Mutating a minibinder against Sphingopyxis heme oxygenase

The target is heme oxygenase from Sphingopyxis: MTIASFRTALRAHTSDRHARLDSAVGLFDTAEQYGAYLDASYRFRKATEWALRDFAGWSVAPLAGLIGDDLADLGRGVPAATGLPPPPDDAFALGMAYVLEGSALGARLLERRAAGLGFDERHGARHLAAQISDKRRWPDFLARLEAVQPGARDDVIAGAASTFDFALDIYAGEPA

The starting minibinder is: VDYKKLSFMQFVQELYYELFLLDENGDTDKMIELYKKRYKIYGDDPRYREFFEVLKEDFGIDF

Here is the predicted structure of the unmutated complex.
């Protein structure tokens, strides 16, 4: 029958933030730029994965530790990560997970670029390899998203928007 | 869905999902048709072309 209407609405409500984040993350062409990407990605994933640690509705891919290992491979220290408060409810948490899980397909392109720099699942790009390892994660997440009751949809949108804003603060280089 | 209004990463997310659903349902002819239709429009941009290479790999699309 049809593509799910809530995922279309969620995408529309977050579209401007998503476009801004695409620009802020950019693409890397050098090992130094890749290191900066890893630093920002560690700060983002460490905070968001910790905030979601008690959320039973969806297990986000655990990337922060792998990013830490990748930083070590590049001879970089692990950056300090700003904490996030726990989500106020499960709908907000699912919105946070939307942002995290939605990044997986972009990671396939980033993995190809990292490989061009000599980084792979054994050295420097473990987190990207892990992120792209299961092509069912994103479709399965979207199916979970469609089970959200209409009355909770605004809270899902709020969680996604808040998480995009946090990512923008990190990837756009905004100081604390 | 108006693909022209999507950011690059939203384009990636949406097209992958549509192809996945067609593949899951066994609608291989429709999946290949959708791939070709979008490639014809976007495949001249190197960034989009790179993603279409990913799609060929993930969905086993041979031409």
């Amino acid at each position: 029958m049809t593509i799910a209407s809530f995922r279309t609405a969620l995408r529309a409500h977050t579209s401007d933030r998503h476009a801004r984040l695409d620009s802020a993350v950019g693409l890397f062409d050098t090992a130094e730029q890749y290191g900066a990407y890893l630093d920002a990605s560690y700060r983002f994933r460490k905070a968001t994965e910790w905030a979601l640690r008690d959320f039973a509705g969806w297990s986000v891919a655990p990337l922060a530790g792998l990013i830490g290992d990748d930083l070590a491979d590049l001879g970089r220290g692990v950056p300090a990560a700003t904490g996030l408060p726990p989500p106020p409810d499960d709908a907000f948490a699912l919105g946070m997970a939307y942002v995290l899980e939605g990044s997986a397909l972009g990671a396939r392109l980033l993995e190809r670029r990292a490989a061009g720099l000599g980084f792979d699942e054994r050295h420097g790009a473990r987190h990207l390899a892990a992120q792209i390892s299961d092509k069912r994660r994103w479709p399965d997440f979207l199916a979970r998203l469609e089970a959200v009751q209409p009355g909770a949809r605004d809270d899902v949108i709020a969680g996604a928007a808040s998480t995009f804003d946090f990512a923008l603060d990190i990837y756009a280089g905004e100081p604390a | 869905v108006d693909y022209k209004k999507l950011s690059f990463m939203q384009f990636v997310q949406e097209l992958y999902y549509e192809l996945f659903l067609l593949d899951e349902n066994g609608d291989t002819d429709k999946m290949i048709e959708l791939y070709k239709k979008r490639y014809k429009i976007y495949g001249d941009d190197p960034r989009y072309r790179e993603f279409f290479e990913v799609l060929k790999e993930d969905f086993g699309i041979d031409f």

All structures and binding outcomes here are computational predictions, not measurements.

The first mutant, F51Y in binder helix 3, leaves computed binding about where it was. The phenylalanine rests against target L109, whereas the tyrosine only grazes target L105 and L109. Elsewhere, binder F8 gains a backbone hydrogen bond to target D22, and binder Y16 reaches target P139 and the backbone of K135, but with no net benefit. The starting design remains the baseline.

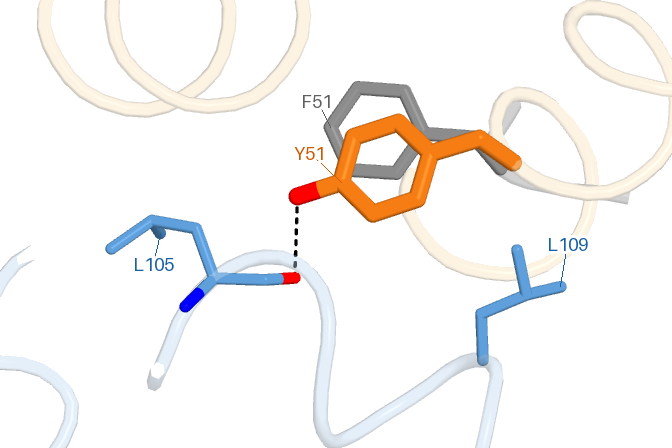
F51Y beside target L105 and L109, with the old side chain in gray, the new one in orange and the target residues in blue. In every panel, a dashed line is a polar contact in that particular model; a bond that most other predictions lack is treated as absent in the text.

Q13N, in binder helix 1, also makes little difference in silico. The glutamine hydrogen bonds to the backbone of target G102 and lies against both that glycine and target W138. Asparagine, one methylene shorter, loses the packing against G102 but keeps the hydrogen bond and the tryptophan contact, which is probably why it is tolerated. It is not adopted.

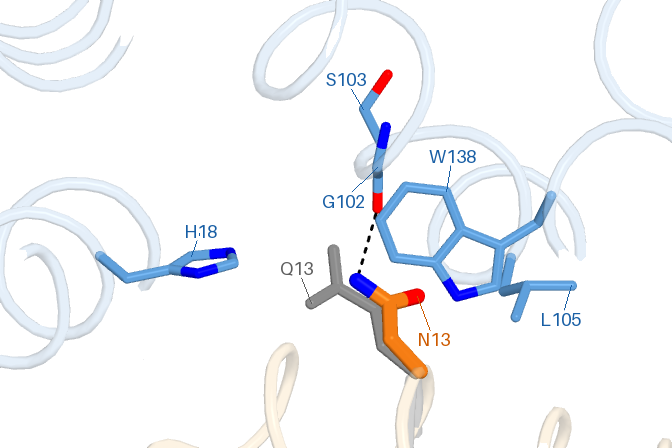
Q13N among target H18, G102, S103, L105 and W138.

The calculation is similarly indifferent to L6Y, in the loop before binder helix 1. Leucine hardly reaches target R11, while tyrosine lies against that arginine and hydrogen bonds to it. Binder S7 and F8 also pick up contacts with target H18 and D22, respectively. The added contacts do not explain the flat result, and the baseline keeps its leucine.

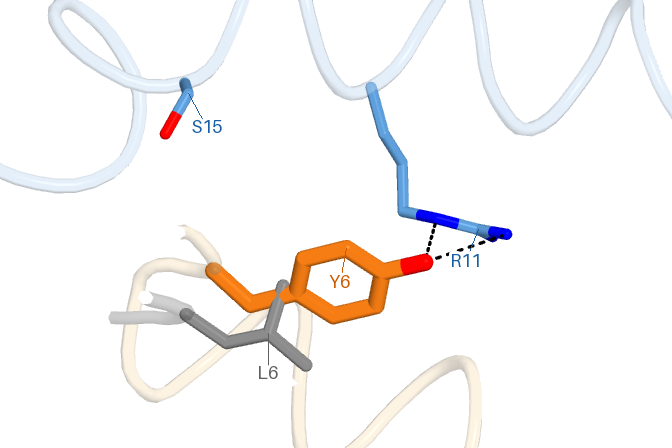
L6Y with target R11 and S15.

E14R reverses a charge on binder helix 1 and underperforms in silico. The glutamate forms salt bridges with target R7 and R11. The mutant cannot be placed reliably on the target, so its contacts are unknown, but an arginine facing those arginines would be expected to turn attraction into repulsion. E14 stays.

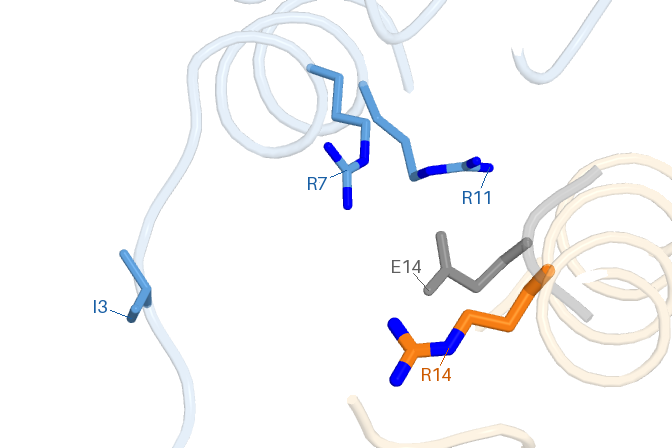
E14R with target I3, R7 and R11.

With D58V, in binder helix 3, computed binding goes up. The aspartate makes a salt bridge with target R108 and a backbone hydrogen bond to target K135, and valine trades these for packing against the same residues. Arginine and lysine carry their charges on long aliphatic stems, so a nonpolar neighbor can suit them. Helix 1 also engages more fully: binder Y16 hydrogen bonds to the backbone of target K135 and meets target P139, while binder F20 settles against that lysine. The gain may come from this closer fit as a whole. D58V joins the baseline.

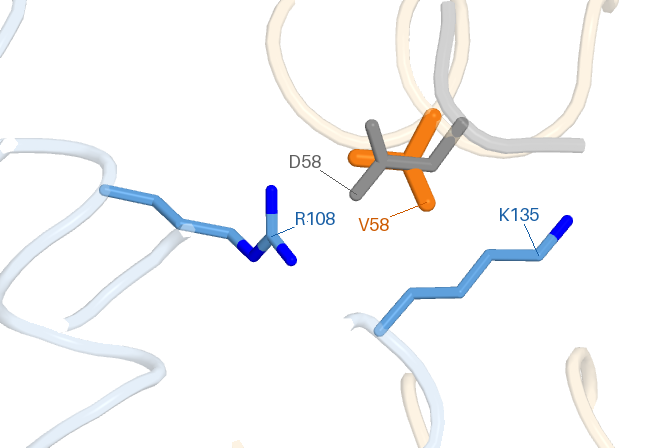
D58V with target R108 and K135.

Adding Q10E in binder helix 1 gives a mutant that outperforms this baseline in silico. The glutamine touches target R11, S15 and H18, with hydrogen bonds to S15 and the R11 backbone. Glutamate gives up the backbone bond and the histidine contact but keeps the rest, and a salt bridge appears elsewhere between binder R47 and target D22. A negative charge near target R11 is plausibly helpful, although E10 makes no salt bridge of its own in the model. The baseline now carries Q10E and D58V.

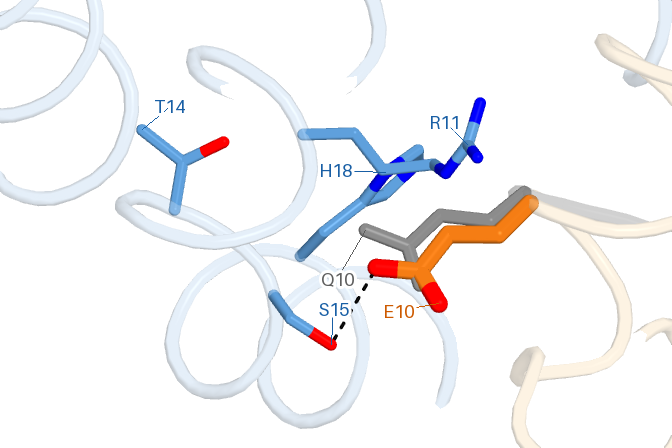
Q10E alongside target R11, T14, S15 and H18.

The next mutant combines Y16M in helix 1 with V58E in helix 3, and the calculation strongly disfavors it. Binder Y16 spans target L105, K135 and P139 and hydrogen bonds to the K135 backbone, whereas methionine reaches only target L105 and R108. The new E58 lies along target R108, forms a salt bridge with it and makes a backbone hydrogen bond to K135. Binder R47 loses its bridge to target D22, though other contacts form in that area. The missing ring is a reasonable suspect, but this mutant cannot separate the two mutations. The baseline is unchanged.

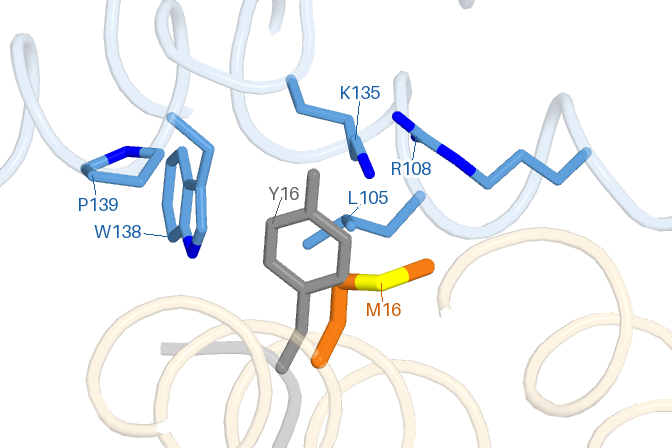
The Y16M site with target L105, R108, K135, W138 and P139.

F51Y, tried again on the current baseline, is expected to be a weaker binder. Here the phenylalanine already contacts both target L105 and L109. Tyrosine keeps both and adds a hydrogen bond to the L105 backbone, so the contacts offer no clear reason for the loss. Burying a hydroxyl among leucines may cost more than the bond repays, a cost perhaps avoided earlier, when the tyrosine only skimmed them. F51 is retained.

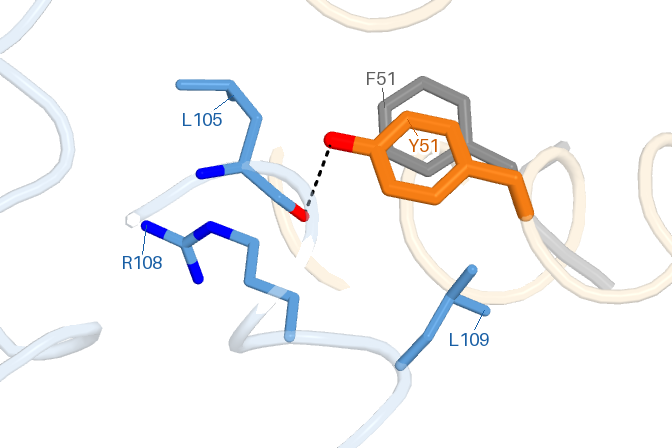
F51Y with target L105, R108 and L109.

When Y16M is paired with D23E, both in binder helix 1, computed binding drops steeply. Aspartate 23 scarcely reaches target K135, and the longer glutamate closes the gap to form a salt bridge. The methionine again sits against target L105 and R108, without the tyrosine's hold on K135 and P139, and the bridge from binder R47 to target D22 is again lost. Suspicion falls on Y16M as the mutation shared with the earlier pair, and this mutant is set aside.

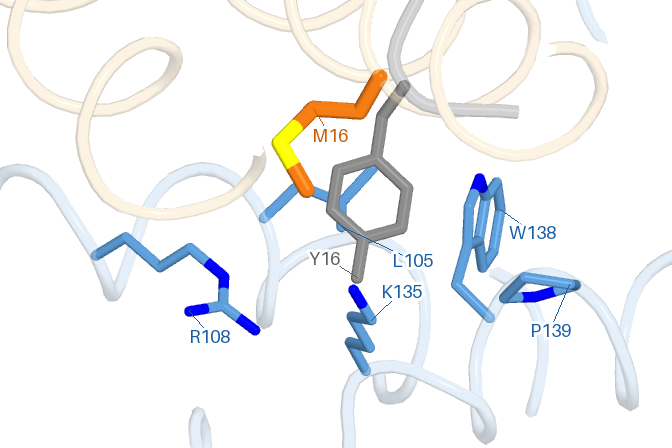
Y16M, one of the paired mutations, with target L105, R108, K135, W138 and P139.

Q13L and E14W together are expected to make a far weaker binder. In the baseline, these helix 1 neighbors make polar interactions: Q13 hydrogen bonds to the backbone of target G102 while resting on target W138, and E14 pairs with target R7 and R11. A leucine side chain cannot hydrogen bond, and tryptophan is bulky and uncharged. Either could be responsible, and the modelled complex is too uncertain to show where they go. Neither is kept.

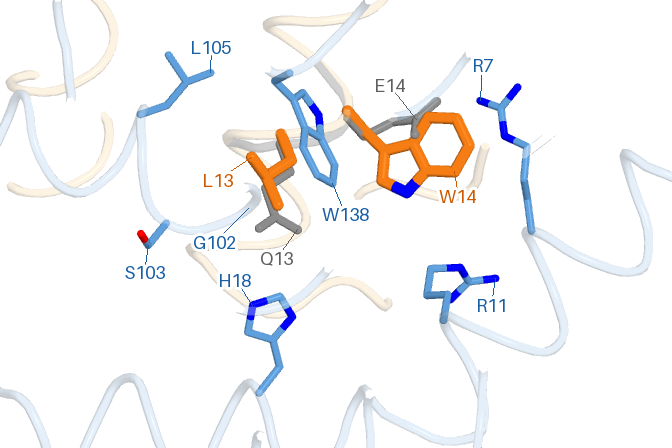
Q13L and E14W with target R7, R11, H18, G102, S103, L105 and W138.

Y16M on its own underperforms by a wide margin in silico. No trustworthy binding geometry emerges, so the methionine's contacts cannot be read. Still, this mutation alone is enough for a loss of the kind seen in both pairs that contained it. The likely reason is that a flexible thioether cannot replace a broad, rigid tyrosine lying across target L105, K135 and P139. The baseline keeps Y16.

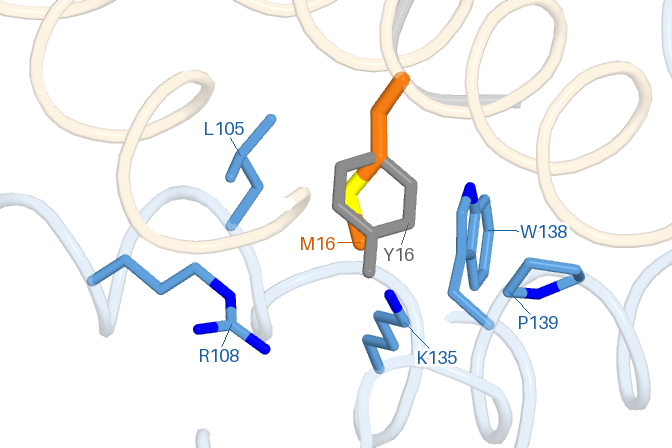
Y16M surrounded by target L105, R108, K135, W138 and P139.

Shortening an acid in binder helix 3, E53D, has no appreciable effect on computed binding. Both glutamate and aspartate make only glancing contact with target R112, and the charge is conserved, so there is presumably little to lose at this site. A salt bridge between binder E50 and target R113 disappears without evident cost. The mutation is not carried forward.

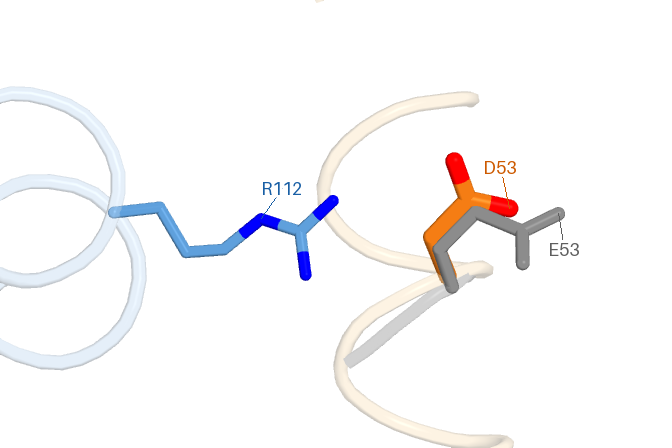
E53D near target R112.

The combination of D23E and V58E is favored by the calculation. On binder helix 1, E23 forms a salt bridge with target K135, which the aspartate only brushed. On helix 3, E58 keeps the packing that valine had against target R108, adds a salt bridge to it, and exchanges packing on K135 for a backbone hydrogen bond. Binder Y16 now lies against R108 too, moving its hydrogen bond there from the K135 backbone, and binder Q13 gains contact with target L105.

Glutamate at 58 may unite the charge of the original aspartate with some of the packing of valine, but neither mutation is tested alone, so the credit belongs to the pair. Each appeared earlier in a strongly disfavored mutant with Y16M, which shows how little a double mutant can say about its separate parts. Both enter the baseline, alongside Q10E.

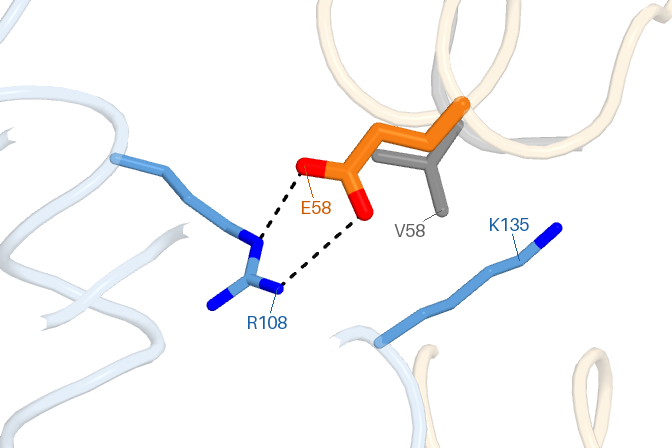
The V58E site with target R108 and K135.

Computed binding goes down with F59Y, in binder helix 3. Either ring lies against target K135, so the direct contact does not account for the difference. Binder F20 does lose its contact with the same lysine, suggesting that the added hydroxyl disturbs the fit around it. The baseline keeps F59.

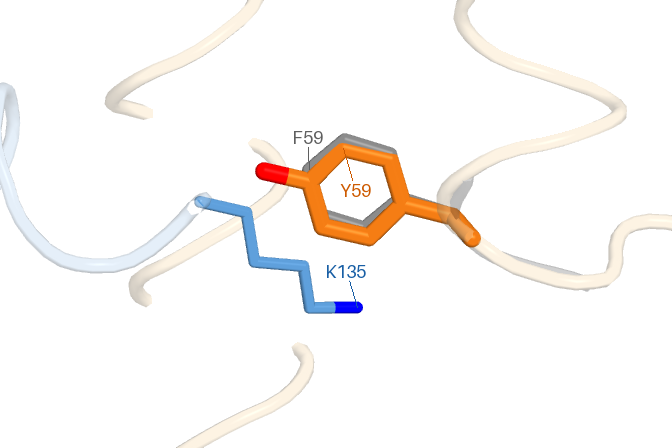
F59Y next to target K135.

Y16M, now made in the presence of E23 and E58, is again heavily disfavored by the calculation. The tyrosine in this baseline contacts target L105, R108, K135 and P139 and hydrogen bonds to R108. Methionine retains only the packing against L105 and R108, and binder Q13 loses a backbone hydrogen bond to target W138. The tyrosine appears to tie the target helix bearing L105 to the stretch from K135 to P139, a job the surrounding salt bridges do not take over. Y16 stays.

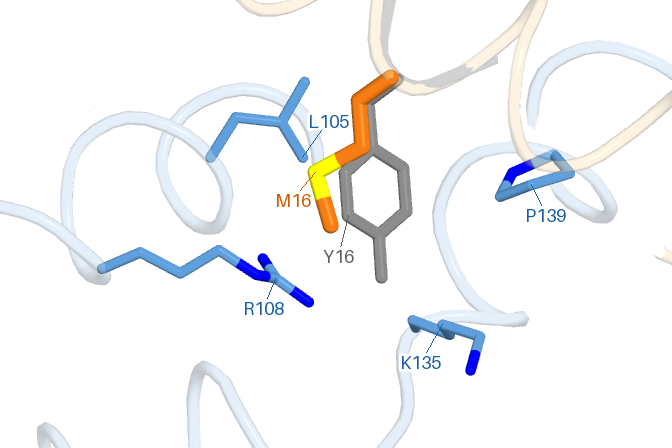
Y16M with target L105, R108, K135 and P139.

At the adjacent helix 1 position, Y17I underperforms in silico. Tyrosine reaches target R7, P139 and L142. Isoleucine still meets the nonpolar proline and leucine but falls short of the arginine. Farther off, binder E53 loses a salt bridge that it makes with target R112 in this baseline, while binder Y16 and E58 gain contacts with target K135. Hydrophobicity alone seems insufficient at position 17, where the reach of the ring probably matters, and the tyrosine is retained.

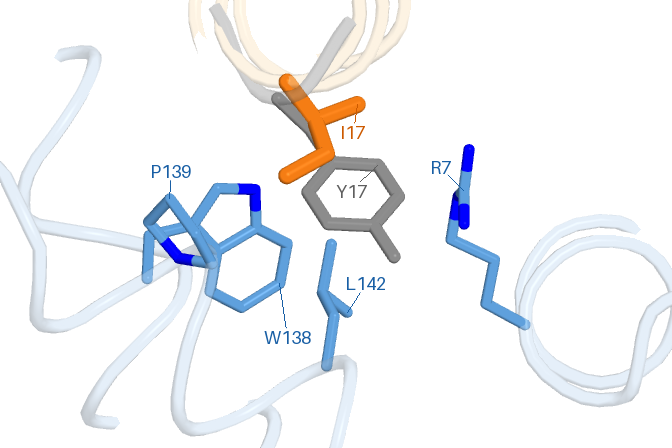
Y17I with target R7, W138, P139 and L142.

Repeating E14R on this baseline sends computed binding sharply down. This time the arginine can be located: in place of the glutamate's salt bridges to target R7 and R11, it puts a positive charge close to R7. Binder Y17 also loses its contact with that target arginine. This supports the earlier inference of charge repulsion, and the mutation is discarded.

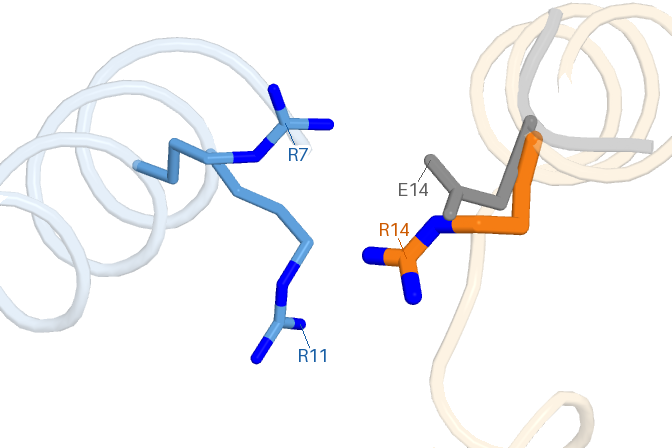
E14R with target R7 and R11.

The best design overall carries Q10E, D23E and D58E relative to the start, with position 58 having passed through valine. It is expected to be a far stronger binder than the starting design, and its interface is predicted with confidence. Its sequence is: VDYKKLSFMEFVQELYYELFLLEENGDTDKMIELYKKRYKIYGDDPRYREFFEVLKEEFGIDF

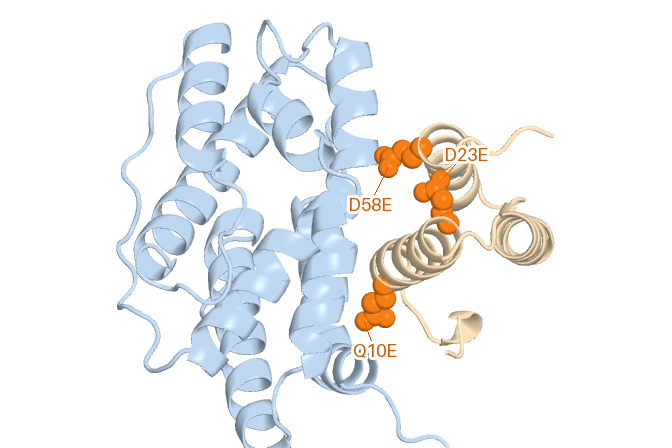
The whole final complex, with the target in pale blue, the binder in pale orange and the side chains of Q10E, D23E and D58E as orange spheres.

The predictions favor a binder that covers this target's nonpolar patches and meets the surrounding arginines and lysine with acids. Binder helix 1 carries much of the interface. It wants tyrosine at 16, spanning target L105, R108, K135 and P139, tyrosine at 17, reaching from target P139 and L142 to R7, and an acid at 14 facing target R7 and R11. Glutamate is preferred to glutamine at binder position 10, near target R11 and S15, while either amide serves at 13 against the target G102 backbone. Glutamates at binder positions 23 and 58 are favored together, pairing with target K135 and R108. On helix 3, phenylalanine suits position 51 against target L109 and position 59 against target K135. Binder F8, M9, V12, F20 and V54 add packing, and E24, E50 and E57 add salt bridges, though their preferences are untested.

The changes to avoid, by these calculations, are a positive charge at binder position 14, methionine at 16, isoleucine at 17, the joint replacement of 13 and 14 with hydrophobic residues, and an added hydroxyl at 51 or 59. Tyrosine at 6 and aspartate at 53 are tolerated but bring no predicted gain, and an extra hydrogen bond in the model is not by itself a sign of a better design.